# Fitting a minibinder to the helices of OsmC

The starting design is an 89-residue minibinder that lays three β-strands across a largely helical patch of osmotically inducible protein OsmC from Spirochaetota. Every structure and binding change described here is computed, with nothing measured.

Target sequence: MQKFVTAQWKKAMAFDLTIEDATIPVDADEQFGGAGYGPKPKALMLTALAGCTGMDVVSMLGKMRIPFDSFSIEIEAKQADEHPKVYTDILVRYRFTGDQLNEDKIETAIELSLGKYCAVAATLKKTATLKHELLMNP

Starting binder: GNIEEAAEKFAEKLKERYGISSEPDPEAANPVFIDVEEEDGEYEVWVFIFAKGKSDEEVEEIRKLAEELKKKVKGLGLEKVEFHYHIRQ

Modelled complex:
């Protein structure tokens, strides 16, 4: 088993999370003793999802020869009412701009990522329903 | 080549039998894309097959052809081959 992350307590509820040469600050909400040092750690699962599926989609669109000018992902999520408050519903919104976009090929890349190749999506699907939206030249 | 030759024959069958356009026609209604990458004797093959408007029976036939290609490619005696395909109906 490889070590991928270290967490260093700073003060109160704040931690520095280190992976390779990157450090990500995290903290709790103010009502739970946080001081705004960083985002809540659970949200990092959504950032991992965005990165993982984003890279899948870029790679697959390259293989299908679909160029684009810009690409971004927004994620919205709901969580359970009771502890542990896992994410239960996740919406992944893909946004593209470009002159030569092809909806069918972009949807193919998204569906393959979320349904088969994205390990983060596969992990989160054990407790959440994942859905997506595709916006082209909005 | 060996992978490229097998991929060309596969693409010809898709065109002849189902009217699926061969690479690299990204504007065709039903294209096939075959991407072969090699690094240090390791191969990664991706095949995207668009079969919109084809029957379930036709898609099953196409799936069988894709499995035959996968088997042929993996049987070429290469050190390591990853083979991925998808059929969009």
């Amino acid at each position: 088993m490889q070590k991928f992350v270290t967490a260093q307590w700073k003060k109160a509820m704040a931690f520095d999370l280190t992976i390779e040469d990157a450090t990500i600050p995290v903290d709790a909400d103010e009502q739970f003793g946080g001081a705004g040092y960083g985002p809540k750690p659970k949200a990092l699962m959504l950032t991992a999802l965005a990165g993982c599926t984003g890279m899948d989609v870029v790679s697959m669109l390259g293989k299908m020869r679909i160029p684009f000018d810009s690409f971004s992902i927004e994620i919205e999520a709901k969580q359970a009412d009771e502890h542990p408050k896992v994410y239960t519903d996740i919406l992944v919104r893909y946004r593209f701009t470009g002159d030569q976009l092809n909806e069918d090929k972009i949807e193919t890349a998204i569906e393959l990522s979320l349904g088969k190749y994205c390990a983060v999506a596969a992990t989160l699907k054990k407790t959440a329903t994942l859905k997506h939206e595709l916006l082209m030249n909005p | 080549g060996n992978i490229e030759e097998a991929a060309e024959k596969f693409a010809e069958k898709l065109k002849e039998r189902y009217g699926i356009s061969s690479e690299p026609d990204p504007e065709a209604a039903n294209p096939v894309f075959i991407d072969v990458e090699e690094e240090d004797g390791e191969y990664e093959v991706w095949v995207f097959i668009f079969a919109k408007g084809k029957s379930d029976e036709e898609v099953e036939e196409i799936r069988k052809l894709a499995e035959e290609l996968k088997k042929k490619v993996k049987g070429l005696g290469l050190e390591k081959v990853e083979f991925h395909y998808h059929i969009r109906q």

The binder's Phe33, Trp46, Phe48, Phe50 and His86 cover a patch that includes the target's Met60, Met64, Thr108, Leu112 and Tyr117, and its His84 hydrogen-bonds to that tyrosine. Around the edge, the binder's Asp35 and Glu37 pair with the target's Lys63, Lys52 with the target's Asp104, and Arg88 with the target's Asp104 and Glu111. In a binder loop, the Pro26 backbone hydrogen-bonds to the target's Lys105.

Each mutant is built on and compared with the working design, meaning the best one so far.

## The first strand and the loop before it

Introducing glutamate 23 to arginine with phenylalanine 33 to glutamate is predicted to lower binding. Loop position 23 makes no lasting contact either way. On the first strand, Glu33 forms salt bridges with the target's Arg65 and Lys105 but gives up Phe33's contact with Met64, and nonpolar contacts elsewhere shift too. The new charge pairs may not repay the lost packing.

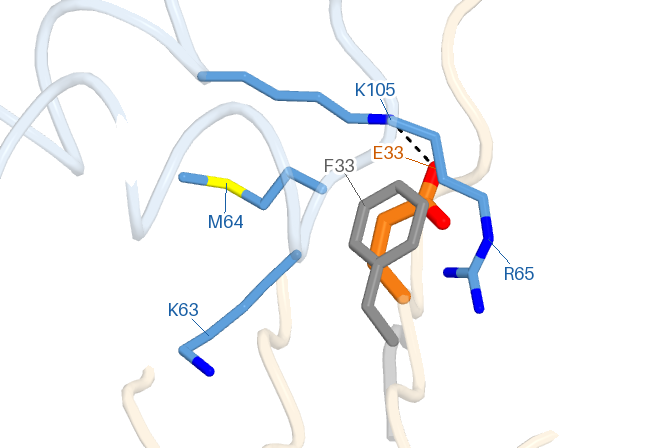
Phenylalanine 33 to glutamate near the target's Met64, Arg65 and Lys105, with the old side chain gray, the new one orange and target residues blue. Here and below, any dashes link polar atoms that lie close in one sampled model; only those that persist from model to model count as bonds in the text.

Following proline 24 to aspartate, the modelled complex is about equally stable. This loop proline only grazes the target's Arg65, and the aspartate finds no steady partner, so little is traded. The working design stays as it is.

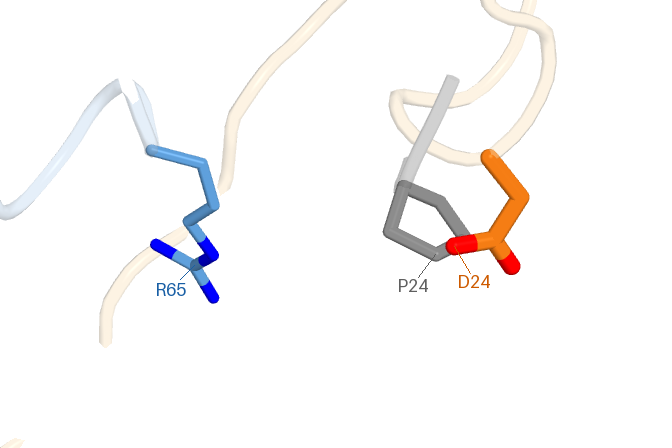
Proline 24 to aspartate beside the target's Arg65.

For phenylalanine 33 to glutamine with glutamate 44 to asparagine, predicted affinity is lower. Phe33 lies against the target's Met64 and Lys105, while Glu44, on the second strand, just brushes Lys63. The mutant cannot be placed reliably, so its contacts offer no explanation.

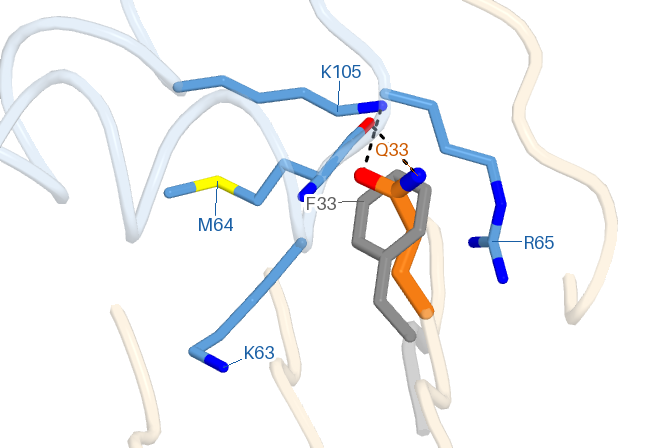
Phenylalanine 33 to glutamine near the target's Met64 and Lys105.

## Across the face of the sheet

With tryptophan 46 to leucine and phenylalanine 50 to tryptophan, expected affinity decreases sharply. On the second strand, Trp46 covers the target's Met60, Lys63 and Tyr117, and Phe50 sits among Met64, Asp104, Lys105 and Thr108. No dependable pose emerges. Shrinking one side chain could leave a gap, and enlarging the other could crowd the site.

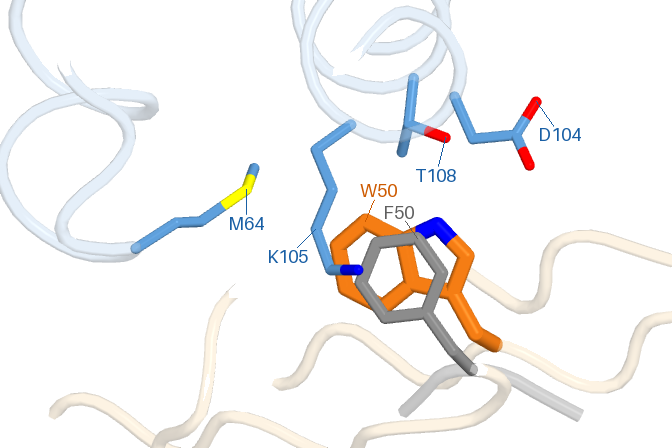
Phenylalanine 50 to tryptophan among the target's Met64, Asp104, Lys105 and Thr108.

As for phenylalanine 33 to histidine with phenylalanine 50 to tyrosine, the binder is predicted to bind worse. His33 keeps the old contacts with the target's Met64 and Lys105. Tyr50 stays against Lys105 and hydrogen-bonds to Thr108, but no longer packs with Met64, Asp104 or Thr108. The hydroxyl may cost the ring its seat, though the histidine could share the blame.

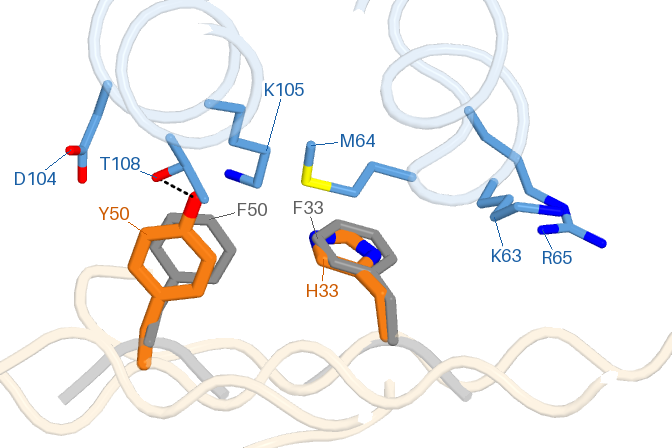
Phenylalanine 33 to histidine and phenylalanine 50 to tyrosine near the target's Met64, Lys105 and Thr108.

Introducing histidine 86 to phenylalanine raises the binder's computed affinity. On the third strand, the histidine touches only the target's Leu112, whereas phenylalanine also reaches Tyr117. A slightly larger, nonpolar ring probably suits these neighbours because it has no nitrogens needing hydrogen-bond partners. Phe86 joins the working design.

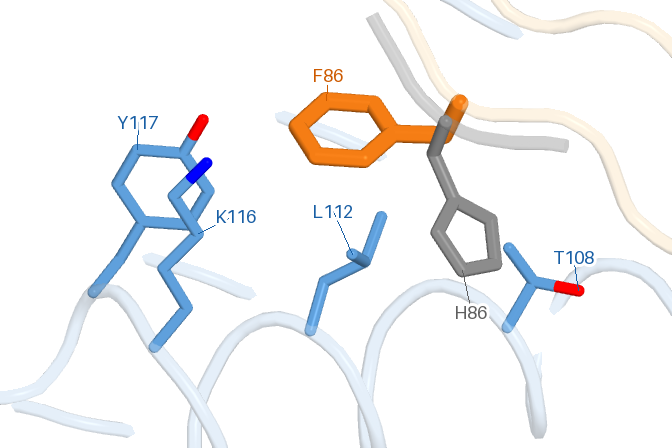
Histidine 86 to phenylalanine beside the target's Leu112 and Tyr117.

Aspartate 35 to tyrosine together with arginine 88 to aspartate is expected to lower binding greatly. Tyr35, on the first strand, still leans on the target's Lys63 but cannot form a salt bridge, and the binder's Glu37 loses its bridge too. On the third strand, Arg88 pairs with the target's Asp104 and Glu111 and hydrogen-bonds to Thr108. Aspartate forfeits all that and puts a negative charge near Asp104. Both edits plausibly spoil the charge match.

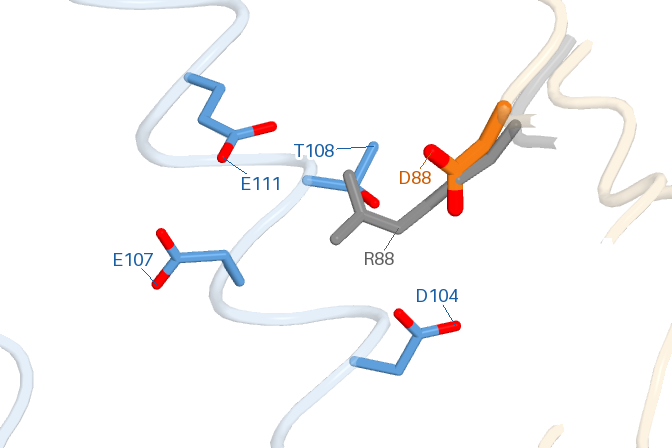
Arginine 88 to aspartate facing the target's Asp104, Thr108 and Glu111.

After phenylalanine 50 to leucine and lysine 52 to histidine, the predicted complex is much less stable. Leucine lacks the broad ring that rests on the target's Met64, Lys105 and Thr108. In the adjoining binder loop, a short and mostly neutral histidine is a poor substitute in Lys52's salt bridge to the target's Asp104. Either could matter, and the pose is too uncertain to tell.

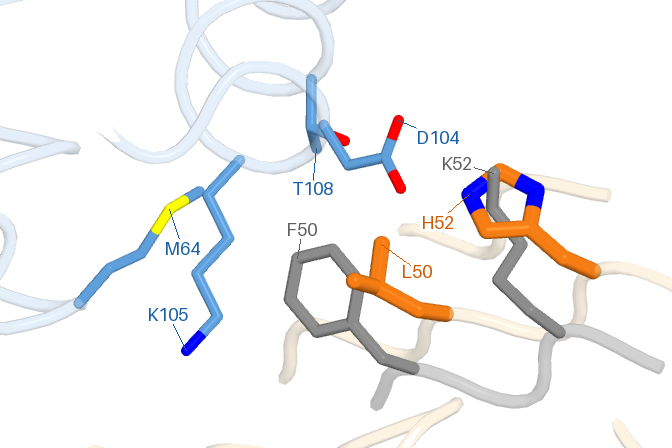
Phenylalanine 50 to leucine and lysine 52 to histidine near the target's Met64, Asp104 and Thr108.

The mutant combining glutamate 37 to lysine and phenylalanine 86 to leucine has far lower computed affinity. It has no trustworthy pose, leaving only inference. Lys37 puts a positive charge where the first strand pairs with the target's Lys63, and Leu86 may be too small to span the target's Leu112 and Tyr117.

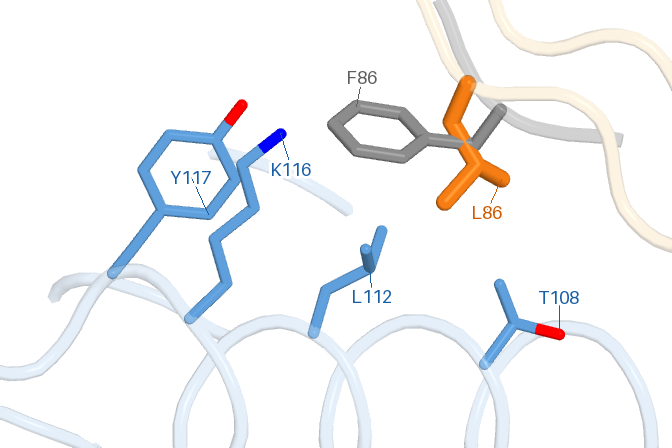
Phenylalanine 86 to leucine near the target's Leu112 and Tyr117.

## Where the loop meets the first strand

With proline 31 to asparagine and phenylalanine 33 to alanine, predicted affinity increases. Asn31 hydrogen-bonds to the target's Lys105, which the proline simply rests against. Ala33 lets go of that lysine but keeps contact with Met64. The binder's loop also shifts: Pro26 loses its backbone bond to Lys105 and settles on the target's Pro67, while Glu27 hydrogen-bonds to the target's Gln100. Removing the ring may make room for this arrangement, although neither edit is tested alone. Both are carried forward.

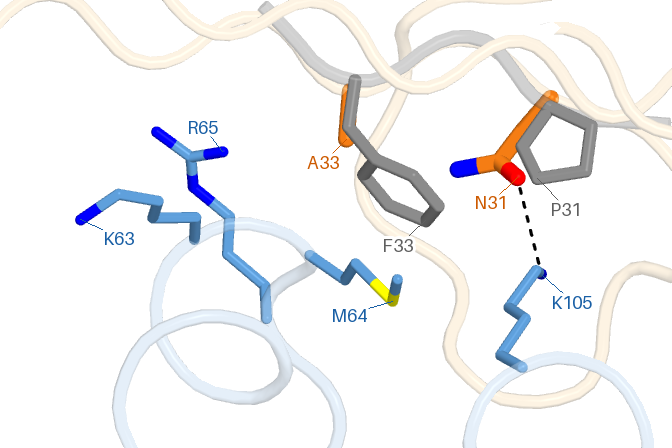
Proline 31 to asparagine and phenylalanine 33 to alanine near the target's Met64 and Lys105.

As for proline 26 to alanine with glutamate 27 to proline, the binder ends up binding worse in the model. Ala26 keeps a backbone hydrogen bond to the target's Asn102 but no longer rests on Pro67. Pro27 loses the hold on the target's Gln100 and merely skims Asn102, and the binder's Ala28 backbone lets go of Lys105. Moving the rigid proline along the loop seems to loosen its fit.

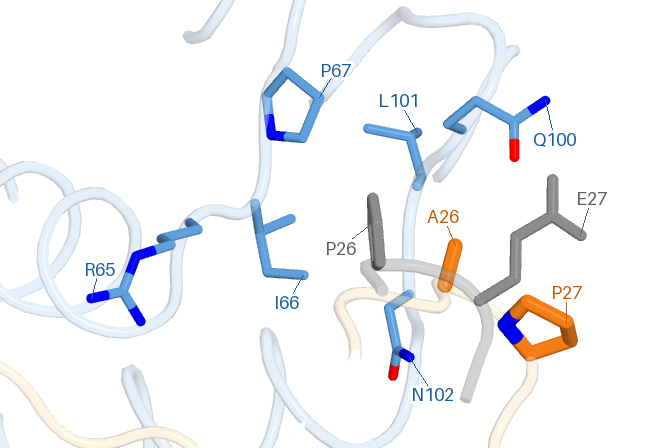
Proline 26 to alanine and glutamate 27 to proline near the target's Pro67, Gln100 and Asn102.

Introducing alanine 29 to valine and alanine 33 to glutamate severely lowers expected affinity. Ala29, in the loop, hardly reaches the target's Lys105, while Ala33 touches Met64. With no reliable pose the cause is open, but this is another losing mutant that puts a charge beside that methionine.

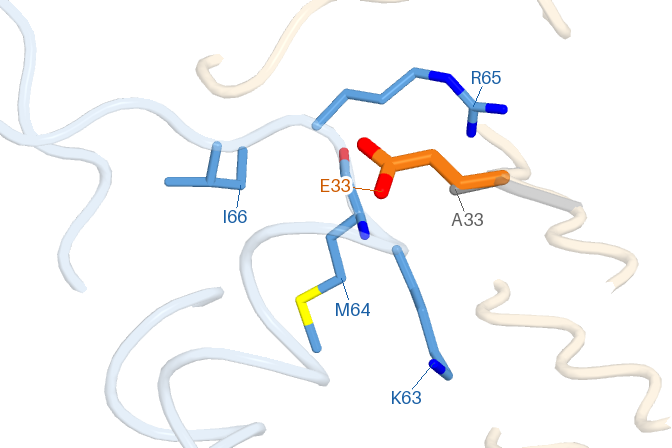
Alanine 33 to glutamate, laid onto the earlier design's pose, near the target's Lys63, Met64 and Arg65.

## The second strand

Phenylalanine 50 to tyrosine, this time alone, is predicted to lower binding substantially. The ring keeps the target's Lys105 but loses Met64 and Thr108, with no hydrogen bond in return. The binder's Ala33 also leaves Met64, and its loop loses contacts with the target's Pro67 and Gln100. The only chemical difference is a hydroxyl, which suggests a close fit with little tolerance for an added polar group.

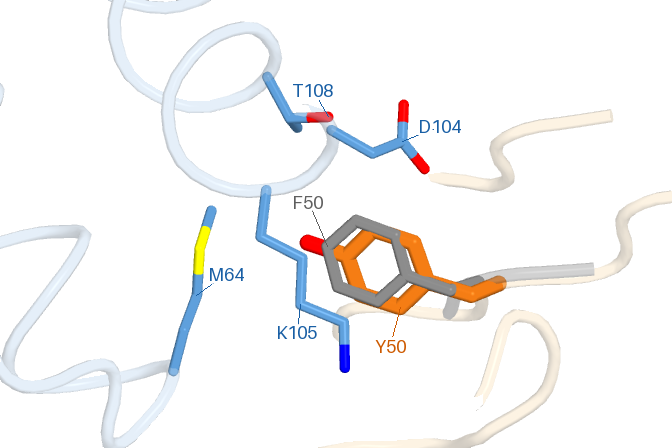
Phenylalanine 50 to tyrosine among the target's Met64, Lys105 and Thr108.

Following phenylalanine 48 to asparagine and phenylalanine 50 to histidine, the modelled complex is far less stable. Phe48 lies centrally, against the target's Met60, Lys63, Met64 and Leu112, and Phe50 extends that cover to Thr108. The mutant has no credible pose. Smaller, polar side chains would presumably shield this greasy surface poorly.

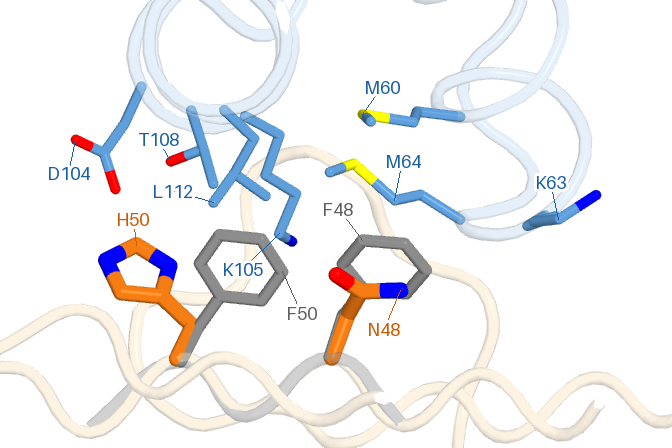
Phenylalanine 48 to asparagine and phenylalanine 50 to histidine, laid onto the earlier design's pose, near the target's Met60, Met64, Thr108 and Leu112.

## The rim of the interface

For glutamate 37 to serine, predicted affinity is similar to the working design's. Serine drops the salt bridge to the target's Lys63 and makes no steady contact instead. That bridge appears dispensable, perhaps because the binder's Asp35 already pairs with the same lysine. The edit is not kept.

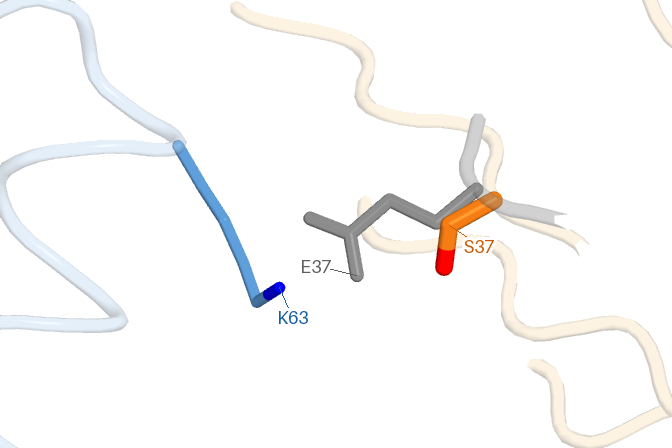
Glutamate 37 to serine beside the target's Lys63.

With proline 26 to asparagine and glutamate 37 to leucine, computed affinity decreases. Asn26 retains the backbone bond to the target's Asn102 but loses Pro67, and Leu37 scarcely meets Lys63. The binder's Asp35 gains a bridge to the target's Arg65, while Trp46 slips off Met60. Since serine is tolerated at 37, the missing proline is the likelier cause, though leucine may carry its own cost.

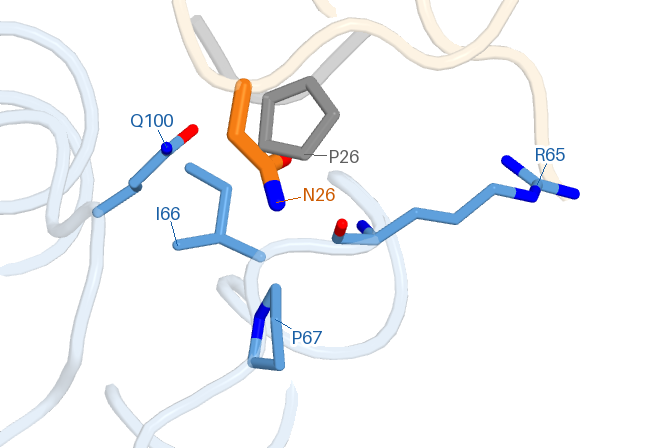
Proline 26 to asparagine near the target's Pro67 and Gln100.

As for glutamate 27 to lysine with alanine 29 to asparagine, the binder is expected to bind better. Lys27 stays against the target's Gln100 and trades the hydrogen bond there for one to the Leu101 backbone, a natural partner for a long, amine-tipped side chain. Asn29 gives up alanine's faint touch on the target's Lys105. The binder's Asp25 and Pro26 gain backbone bonds to that lysine, and Pro26 also meets Gln100, although Arg88 stops packing on Thr108. Either edit could be helping to seat the loop, and both enter the working design.

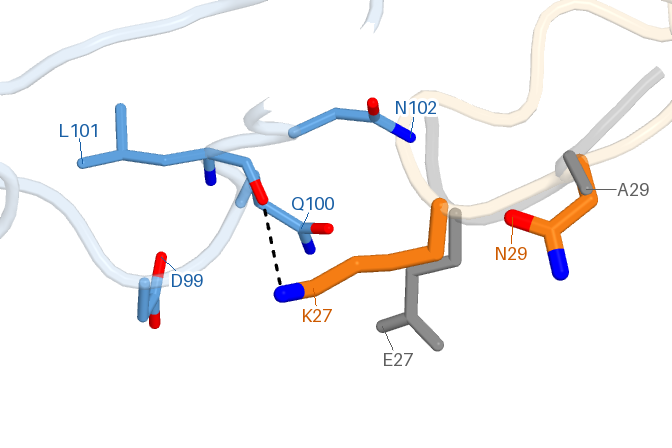
Glutamate 27 to lysine and alanine 29 to asparagine near the target's Gln100, Leu101 and Asn102.

Introducing asparagine 31 to phenylalanine and alanine 33 to methionine lowers predicted affinity by a wide margin. Phe31 presses against the target's Lys105 without the hydrogen bond, and Met33 contacts Arg65 instead of Met64. The binder's Pro26 comes off the target's Pro67 and Gln100, and Lys27 loses its bond to Leu101. The added bulk seems to displace the loop.

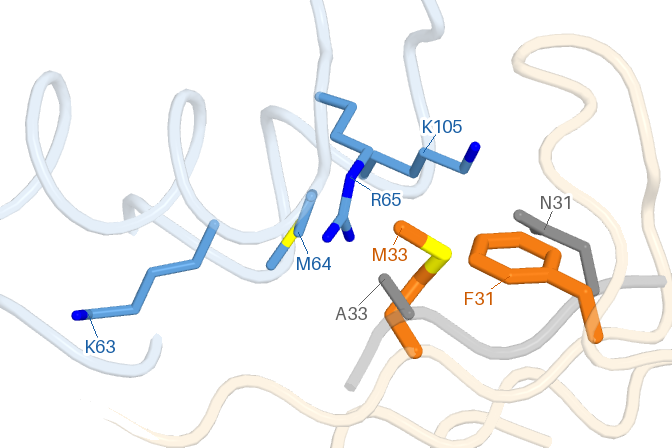
Asparagine 31 to phenylalanine and alanine 33 to methionine near the target's Met64, Arg65 and Lys105.

## What this target wants

The best design carries Lys27, Asn29, Asn31, Ala33 and Phe86. It is predicted to bind far better than the start, with a confidently modelled interface.

Final binder: GNIEEAAEKFAEKLKERYGISSEPDPKANNNVAIDVEEEDGEYEVWVFIFAKGKSDEEVEEIRKLAEELKKKVKGLGLEKVEFHYFIRQ

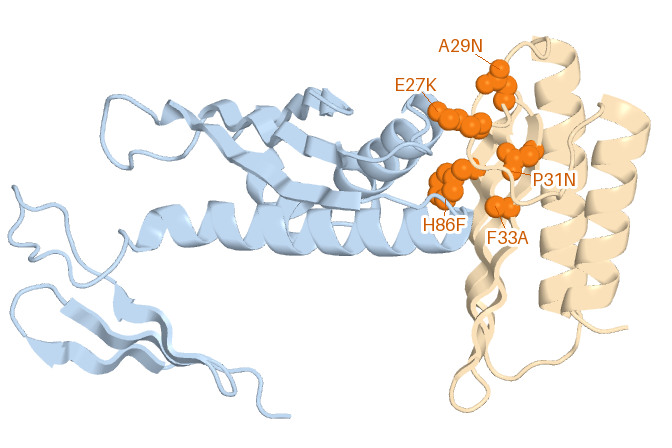
The whole final complex, with the target pale blue, the binder pale orange and side chains that differ from the start shown as orange spheres.

The predictions favor an aromatic centre, with the binder's Trp46, Phe48, Phe50 and Phe86 covering the target's Met60, Met64, Thr108, Leu112 and Tyr117. The evidence is cleanest at 86, where phenylalanine beats histidine, and at 50, where even tyrosine is costly. Support for Trp46 and Phe48 comes from paired edits, and the neighbouring His84 is untested.

At the rim, they favor complementary charges: Asp35 facing the target's Lys63 and Arg65, and Lys52 and Arg88 facing its Asp104 and Glu111 patch. These also rest on paired edits, while Glu37 can give way to serine with little predicted change.

They also favor a closely seated binder loop, with Pro26 against the target's Pro67, Lys27 reaching the Leu101 backbone, and the loop's own backbone bonding to Asn102 and Lys105. That arrangement goes with a hydrogen-bonding asparagine at 31 and a small alanine at 33.

By these predictions, avoid polar groups in the aromatic centre, like charges facing each other at the rim, replacing Pro26, and adding bulk at 31 and 33 once the loop is seated.